The target is cyanate hydratase from Actinomycetota.

Target sequence: MPTRLDARRAVLAAKKRLGLRWATIADGLGRSVEWTVSALLGQQTLTEQQAVTAGELLELDTGTVEALLLPPVRGADAVDTTDPLVYRLAEVVQVYGTTISELVREEFGDGIVSAIDFELGLERVPDPKGDRAVITLNGKFLPYGPGDDRTA

Starting minibinder sequence: GKKKKKNGVSEEEEKEVEKKFEELYQEDLKKAKTEEEKKKIERGGVIFKAKFGQFKRDGDIESLKQLVKYFEKNPVSKEKLELIKDFLKKAEQ

The two are predicted to dock like this:
């Protein structure tokens, strides 16, 4: 039986083979491009209708479509620092993680930003010196109550 | 007059195909007798909008060929298939 990881590989191969853009697939699923990519890479739960639609857009076999419905394996893989873009994101956390923590705590109080009630955005901003990639991390703030564990 | 050519078709011809597809889509929905038939028709509409949209955006002939293949495999209305096939022929010129 294909795994969720097998389905991810099949999706990537099919997208390349068919010349489909992520935006095209997202239009079919009725979700943002960022959510759609995350889901098809195994990090979000698809509805049955979404999995079937993805399978038809990408010409996936039935086994692969069924594997897309398996529970997501959120965050189970190690951060792949062999991808330079991923490596730079890890560096941003190393340089600015404490800064973000201090500013969030000051503005919102003690708590955490949800990684589940969360939306990723990517925008291309034109610039004469070279276009900019604006990445937005939009998560619900979850305040701690008195005595809550802060390690989460 | 034509406003713009991608390959062998204009934006006006693209809009005409979308309009005719929508008319056929609505007719098929009226004829649907079960929820399964309705879901099949709706999914076909989603596939059309997505792949025809990629053609409109990128001029991607392969997206049109994929649409023809989809409606050959999943026939709901012969008119929808012929509409897309005729448009593909024009676009390939």
């Amino acid at each position: 039986m294909p795994t969720r990881l097998d389905a991810r590989r099949a999706v990537l191969a099919a997208k390349k083979r068919l010349g489909l853009r992520w935006a095209t697939i997202a239009d079919g699923l009725g979700r943002s491009v960022e959510w759609t990519v995350s889901a098809l890479l195994g990090q979000q739960t698809l509805t049955e209708q979404q999995a079937v639609t993805a399978g038809e857009l990408l010409e996936l076999d039935t086994g692969t479509v069924e594997a897309l419905l398996l529970p997501p394996v959120r965050g189970a893989d190690a951060v792949d620092t062999t991808d330079p873009l991923v490596y730079r994101l890890a560096e941003v956390v190393q340089v600015y993680g404490t800064t973000i923590s201090e500013l969030v705590r000051e503005e919102f109080g003690d708590g955490i930003v949800s990684a589940i009630d969360f939306e990723l955005g990517l925008e291309r901003v034109p610039d004469p010196k070279g276009d900019r990639a604006v990445i937005t991390l939009n998560g619900k703030f979850l305040p701690y109550g008195p005595g809550d564990d802060r390690t989460a | 007059g034509k406003k713009k050519k991608k390959n062998g078709v204009s934006e006006e011809e693209e809009k005409e195909v979308e309009k005719k597809f929508e008319e056929l889509y609505q007719e098929d929905l009226k004829k649907a007798k079960t929820e399964e038939e309705k879901k099949k028709i709706e999914r076909g509409g989603v596939i059309f909008k997505a792949k025809f949209g990629q053609f409109k955006r990128d001029g991607d002939i392969e997206s049109l060929k994929q649409l023809v293949k989809y409606f050959e495999k999943n026939p709901v209305s012969k008119e929808k298939l012929e509409l897309i096939k005729d448009f593909l022929k024009k676009a390939e010129q």

All structures were computed, not measured, as was each verdict on whether a change helped binding, hurt it or left it alone.

## Variant 1: Q54N and D60R

The binder's Gln54, in helix 2, lay against the target's Leu20 and hydrogen-bonded to Thr24 and the backbone of Gly19 and Arg21. Asp60, in a binder loop, only grazed Gly19. Swapping both lowered predicted affinity, so the starting design remained the parent sequence.

Asn54 kept only the bond to Gly19, while Arg60 bonded to the backbone of target Arg17. Asparagine is one carbon shorter than glutamine and probably could not span the same partners.

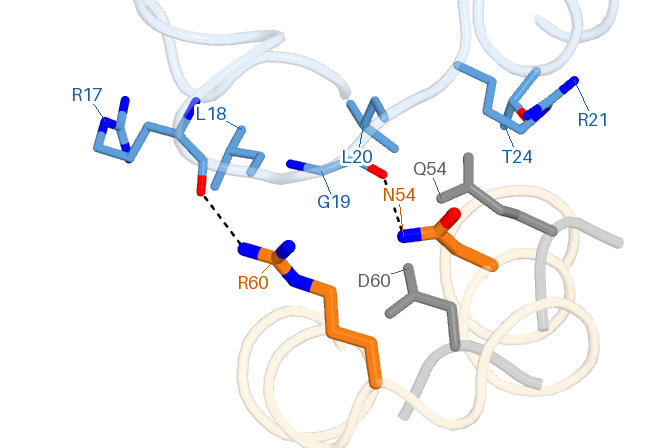
Q54N and D60R near target Arg17, Gly19, Arg21 and Thr24, with old side chains gray, new ones orange and target residues blue. These views use one predicted model apiece and draw its polar contacts as dashes; only those that persist from model to model count as bonds in the text.

## Variant 2: Q54F and R57K

Gln54 was swapped along with its helix 2 neighbor Arg57, which hydrogen-bonded to target Thr24 and sat near the like-charged Arg21. The predicted effect was strongly negative.

The model could not place this variant reliably. A phenyl ring cannot supply glutamine's hydrogen bonds, a plausible cause, though the lysine may have contributed.

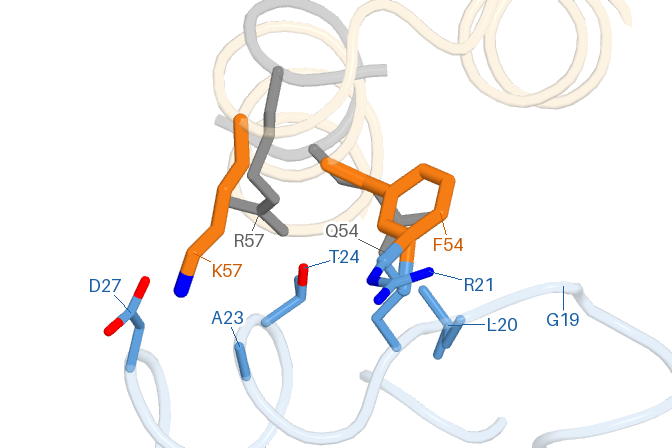
Q54F and R57K beside target Gly19, Leu20, Arg21, Thr24 and Asp27.

## Variant 3: R43E and D58E

In binder helix 2, Arg43 rested against the target's Val52 and formed a salt bridge with Glu56, while Asp58 brushed Arg21. With glutamate at both positions, predicted affinity decreased sharply.

No trustworthy complex emerged. Reversing the charge at 43 would turn attraction to Glu56 into repulsion, which seems a likelier cause than the conservative swap at 58.

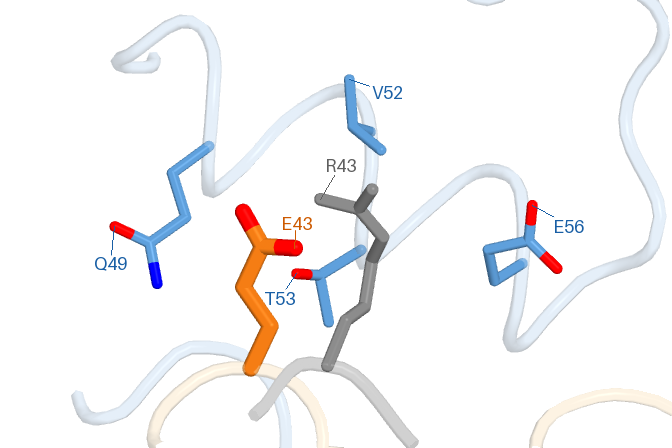
R43E with target Gln49, Val52, Thr53 and Glu56.

## Variant 4: G1S

Gly1, at the binder's N terminus, had no lasting contact with the target. Serine there increased predicted affinity, and the variant became the parent sequence.

Ser1 made no lasting contact either, so the contacts do not explain the gain.

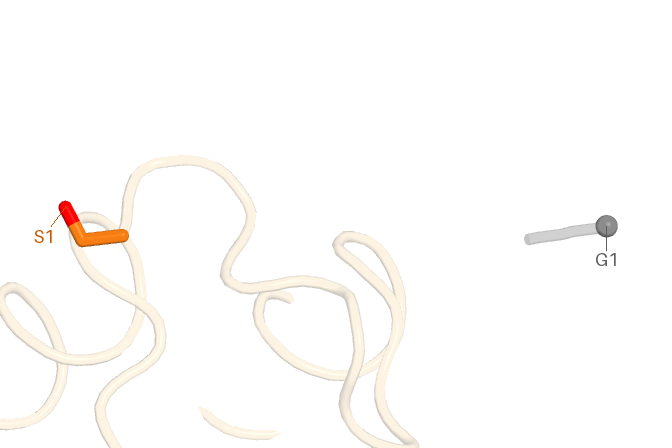
G1S, with the old binder laid onto the new pose and no target residue near enough to draw.

## Variant 5: R43M and A50Q

These swaps replaced Arg43, the partner of target Glu56, and Ala50, a helix 2 residue in light contact with Thr24, Asp27, Gly28 and Leu57. By the model, the variant was much less likely to bind.

Its position on the target was uncertain. Methionine is long but cannot form a salt bridge, and glutamine may have crowded the space around alanine. Either could have been responsible.

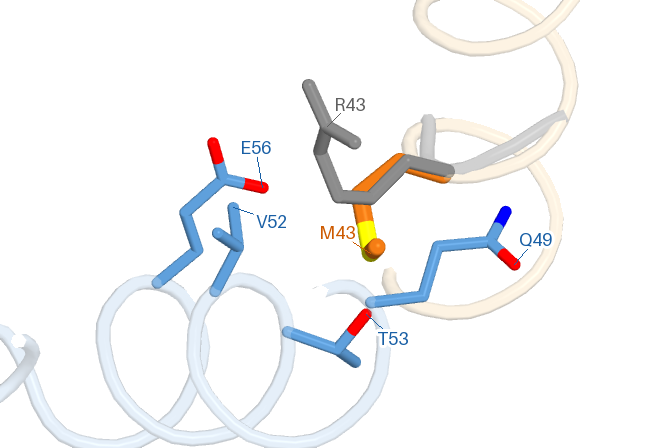
R43M, laid onto the earlier design's pose, with target Gln49, Val52, Thr53 and Glu56.

## Variant 6: A50G and Q66L

Ala50 lost its methyl group, and leucine replaced Gln66, which reached from binder helix 3 to touch target Leu18 and hydrogen-bond to its backbone. Predicted affinity was far lower.

There was no dependable structure to inspect. Losing a little packing and a hydrogen bond together may have been too much for this parent sequence, but neither swap can be blamed individually.

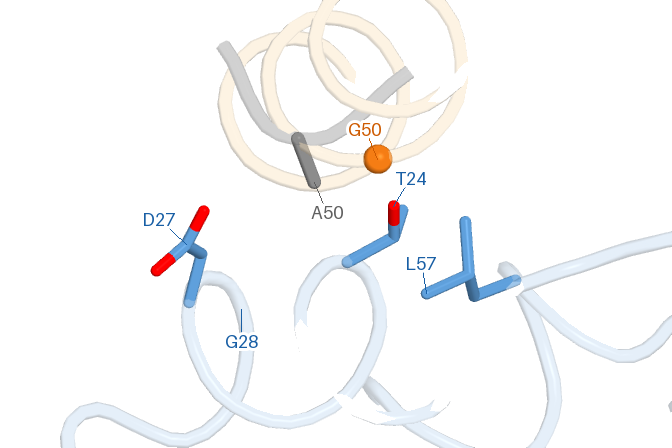
A50G facing target Thr24, Asp27, Gly28 and Leu57.

## Variant 7: Y70R

Tyr70, in binder helix 3, leaned against the target's Glu56 and hydrogen-bonded to it. The arginine variant was greatly inferior by the score.

The model found no convincing way to dock it. Although arginine complements glutamate in charge, the site apparently favored tyrosine's rigid ring and hydroxyl, perhaps because Arg43 already supplied a positive partner.

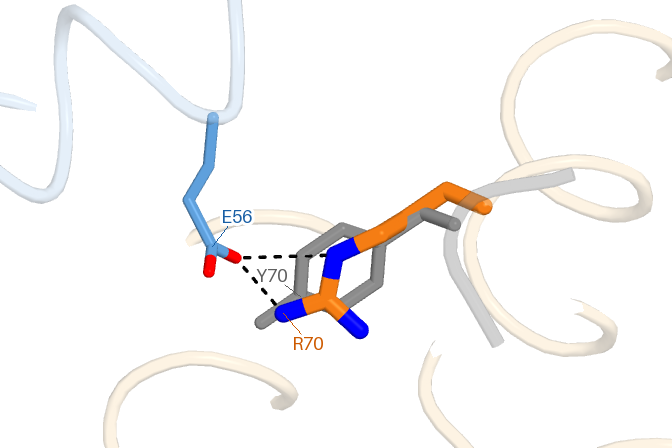
Y70R next to target Glu56.

## Variant 8: K2R

Lys2, in the binder's N-terminal loop, had no regular partner on the target. Predicted affinity was essentially unchanged with arginine, and the parent sequence stayed as it was.

Arg2 also remained unengaged, as might be expected when one long, positive side chain replaces another on a flexible tail.

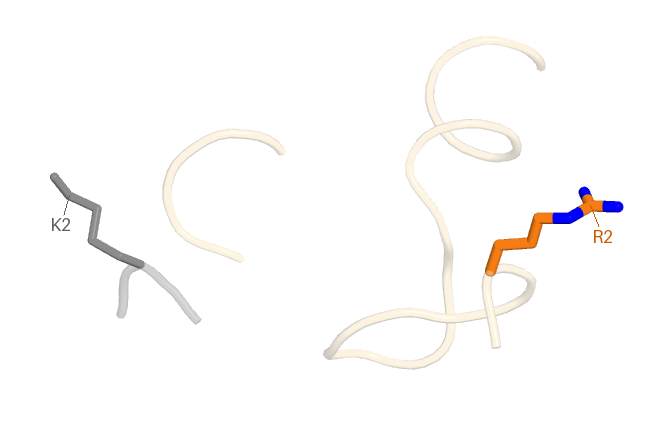
K2R, with the old binder laid onto the new pose and no target residue within drawing range.

## Variant 9: K2R and K51L

The tail swap was now paired with one in helix 2, where Lys51 lay along target Leu20 and Leu57 and hydrogen-bonded to the Leu57 backbone. The predicted effect was positive, and both swaps were carried forward.

Leu51 and the nearby Ala50 nestled against Leu57, while Arg2 touched target Arg21 despite their like charges. The binder's Tyr70 lost its bond to Glu56 in this model. Since K2R alone had been neutral, K51L probably drove the gain, perhaps by removing a charge from a hydrophobic patch.

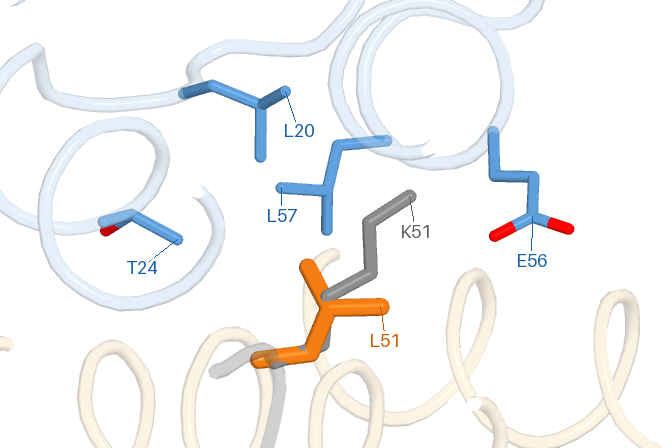
K51L among target Leu20, Thr24, Glu56 and Leu57.

## Variant 10: V46G and Q66L

Val46, in binder helix 2, sat against the target's Gly28, and Gln66 still bonded to the Leu18 backbone. With both swapped, predicted affinity was higher, making this the new parent sequence.

Gly46 just skimmed Asp27 and Gly28, and Leu66 made a nonpolar contact with Leu18. The binder's Lys39 and Arg43 both gained contact with target Gln49, Lys39 through a backbone hydrogen bond. Removing valine's bulk may have let the helix settle closer. The credit belongs to the pair, and Q66L had fared very differently alongside A50G in an earlier background.

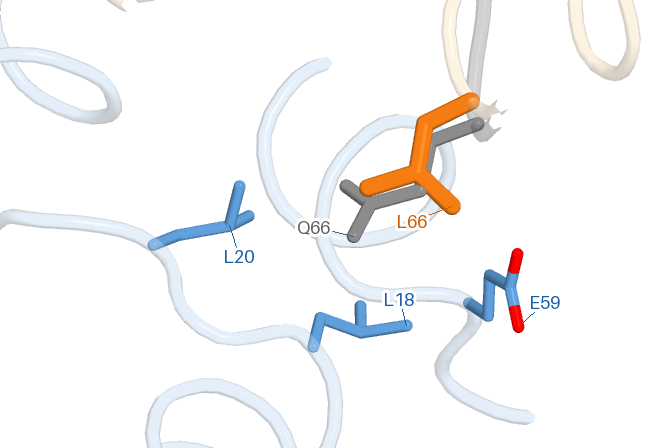
Q66L with target Leu18, Leu20 and Glu59.

## Variant 11: R43Y and R57W

By now the binder's Arg43 hydrogen-bonded to target Gln49, lay across Val52 and Thr53, and kept its salt bridge to Glu56. Arg57 bonded to Thr24 and paired with Asp27. Putting aromatic residues at both positions brought a large decrease in predicted affinity.

Tyr43 touched only Gln49, Trp57 leaned on Arg21, and the binder's Lys39 lost its hold on Gln49. A new salt bridge from binder Lys73 to Glu56 evidently did not compensate. The rings probably could not replace the arginines' charge pairing and hydrogen bonds.

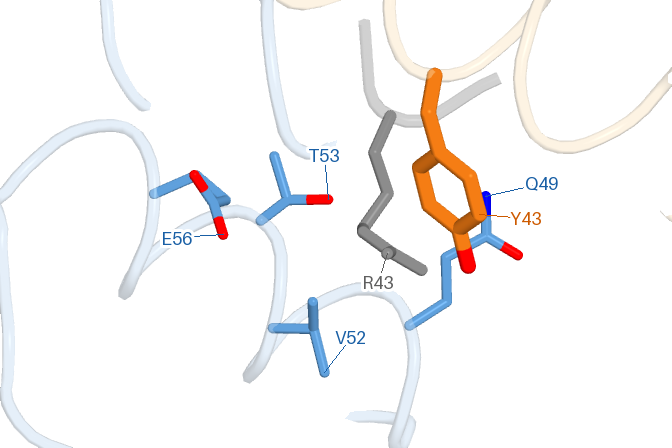
R43Y opposite target Gln49, Val52, Thr53 and Glu56.

## Variant 12: D28L and A50G

The binder's Asp28, in helix 1, had no consistent target contact, whereas Ala50 fitted against Thr24 and Leu57. The swaps left predicted affinity about level and were not kept.

Leu28 stayed clear of the target, Gly50 only brushed Thr24, Asp27 and Gly28, and binder Arg57 lost its bond to Thr24. Gly50 and Leu66 were tolerated together here, unlike in variant 6, suggesting that their effect depended on the rest of the sequence.

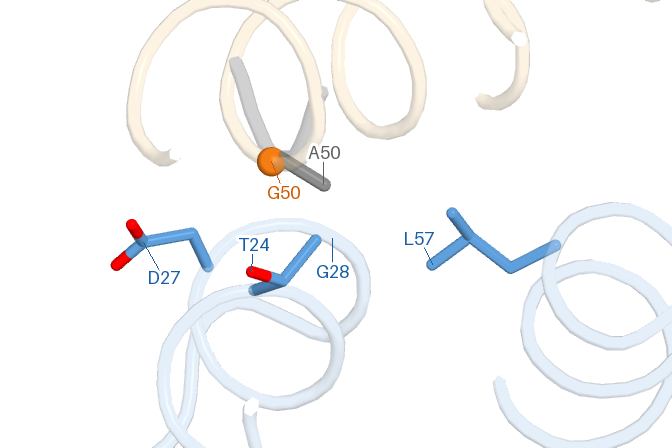
A50G near target Thr24, Asp27, Gly28 and Leu57.

## Variant 13: G46F and Q54E

Gly46 lay lightly over the target's Asp27 and Gly28, and Gln54 held its hydrogen bonds to Gly19, Arg21 and Thr24. The model judged the double swap far less likely to bind.

It gave no reliable binding arrangement. Phenylalanine may not have fitted where the helix passed so near the target. Glutamate, though shaped like glutamine, adds a negative charge and cannot donate a hydrogen bond to a backbone carbonyl.

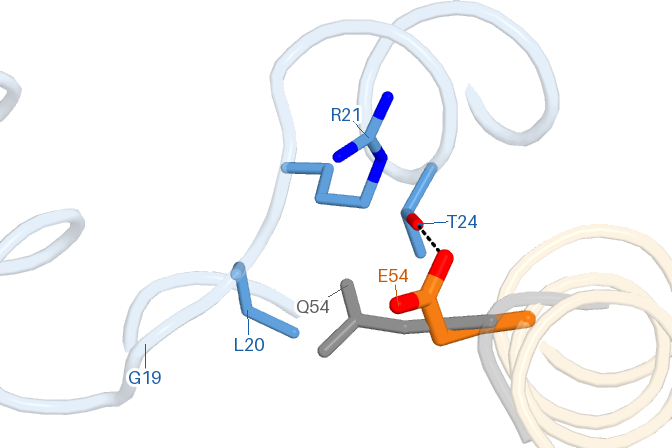
Q54E with target Gly19, Leu20, Arg21 and Thr24.

## Variant 14: L51Y and D60S

The binder's Leu51 rested on target Leu57, while Asp60 had no steady partner. The predicted effect of the swaps was neutral, so the parent sequence was retained.

Tyr51 touched Leu20 and Leu57 and hydrogen-bonded to the Leu57 backbone, and Ser60 stayed free. Binder Arg43, however, lost its packing against Thr53 and Glu56. Gains and losses may have cancelled, with the leucine patch accepting either uncharged side chain.

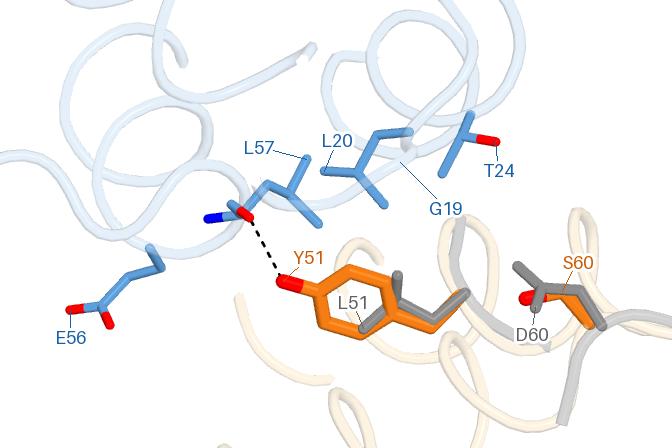
L51Y and D60S with target Gly19, Leu20, Thr24, Glu56 and Leu57.

## Variant 15: R43H and I47T

Arg43 stretched from the target's Gln49 to Glu56, and Ile47, one helical turn along, pressed against Glu56 and Leu57. Predicted affinity fell steeply when both were swapped.

The variant's placement was too uncertain to assign contacts. Histidine is shorter than arginine and mostly uncharged, and threonine offers less hydrophobic surface than isoleucine, so both may have weakened the same area.

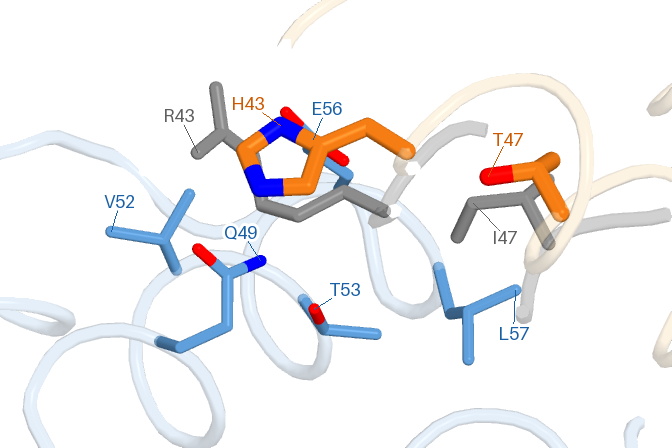
R43H and I47T facing target Gln49, Val52, Thr53, Glu56 and Leu57.

## What the predictions favor

The best design was variant 10, carrying G1S, K2R, V46G, K51L and Q66L. Its predicted affinity was far higher than that of the starting design, and its interface was modelled with confidence.

Final sequence: SRKKKKNGVSEEEEKEVEKKFEELYQEDLKKAKTEEEKKKIERGGGIFKALFGQFKRDGDIESLKLLVKYFEKNPVSKEKLELIKDFLKKAEQ

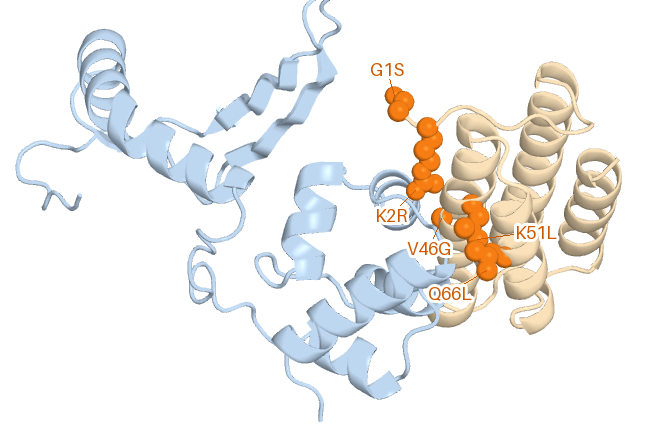
The final complex, with the target pale blue, the binder pale orange and side chains that differ from the start as orange spheres.

Binder helix 2 carried most of the interface. The predictions favored a long, positive arginine at 43 to reach the target's Gln49 and Glu56, and glutamine at 54 to bond with Thr24 and the Gly19 to Arg21 loop. Every variant that changed either did worse, though always with another swap present. Binder Arg57 and Asp58 added salt bridges to target Asp27 and Arg21. From helix 3, Lys69 paired with Glu59, and Tyr70 bonded to Glu56 in the final model.

Around these polar contacts, the predictions favored hydrophobic side chains facing the target's leucines: Ile47 and leucine or tyrosine at 51 against Leu57, and, in the final background, Leu66 against Leu18. Small residues suited 46 and 50, where the helix ran close to target Thr24, Asp27 and Gly28.

The changes to avoid, by these predictions, are losing the positive charge at 43, altering the amide or its reach at 54, trading Tyr70 for arginine and, more tentatively, adding bulk at 46 or 50.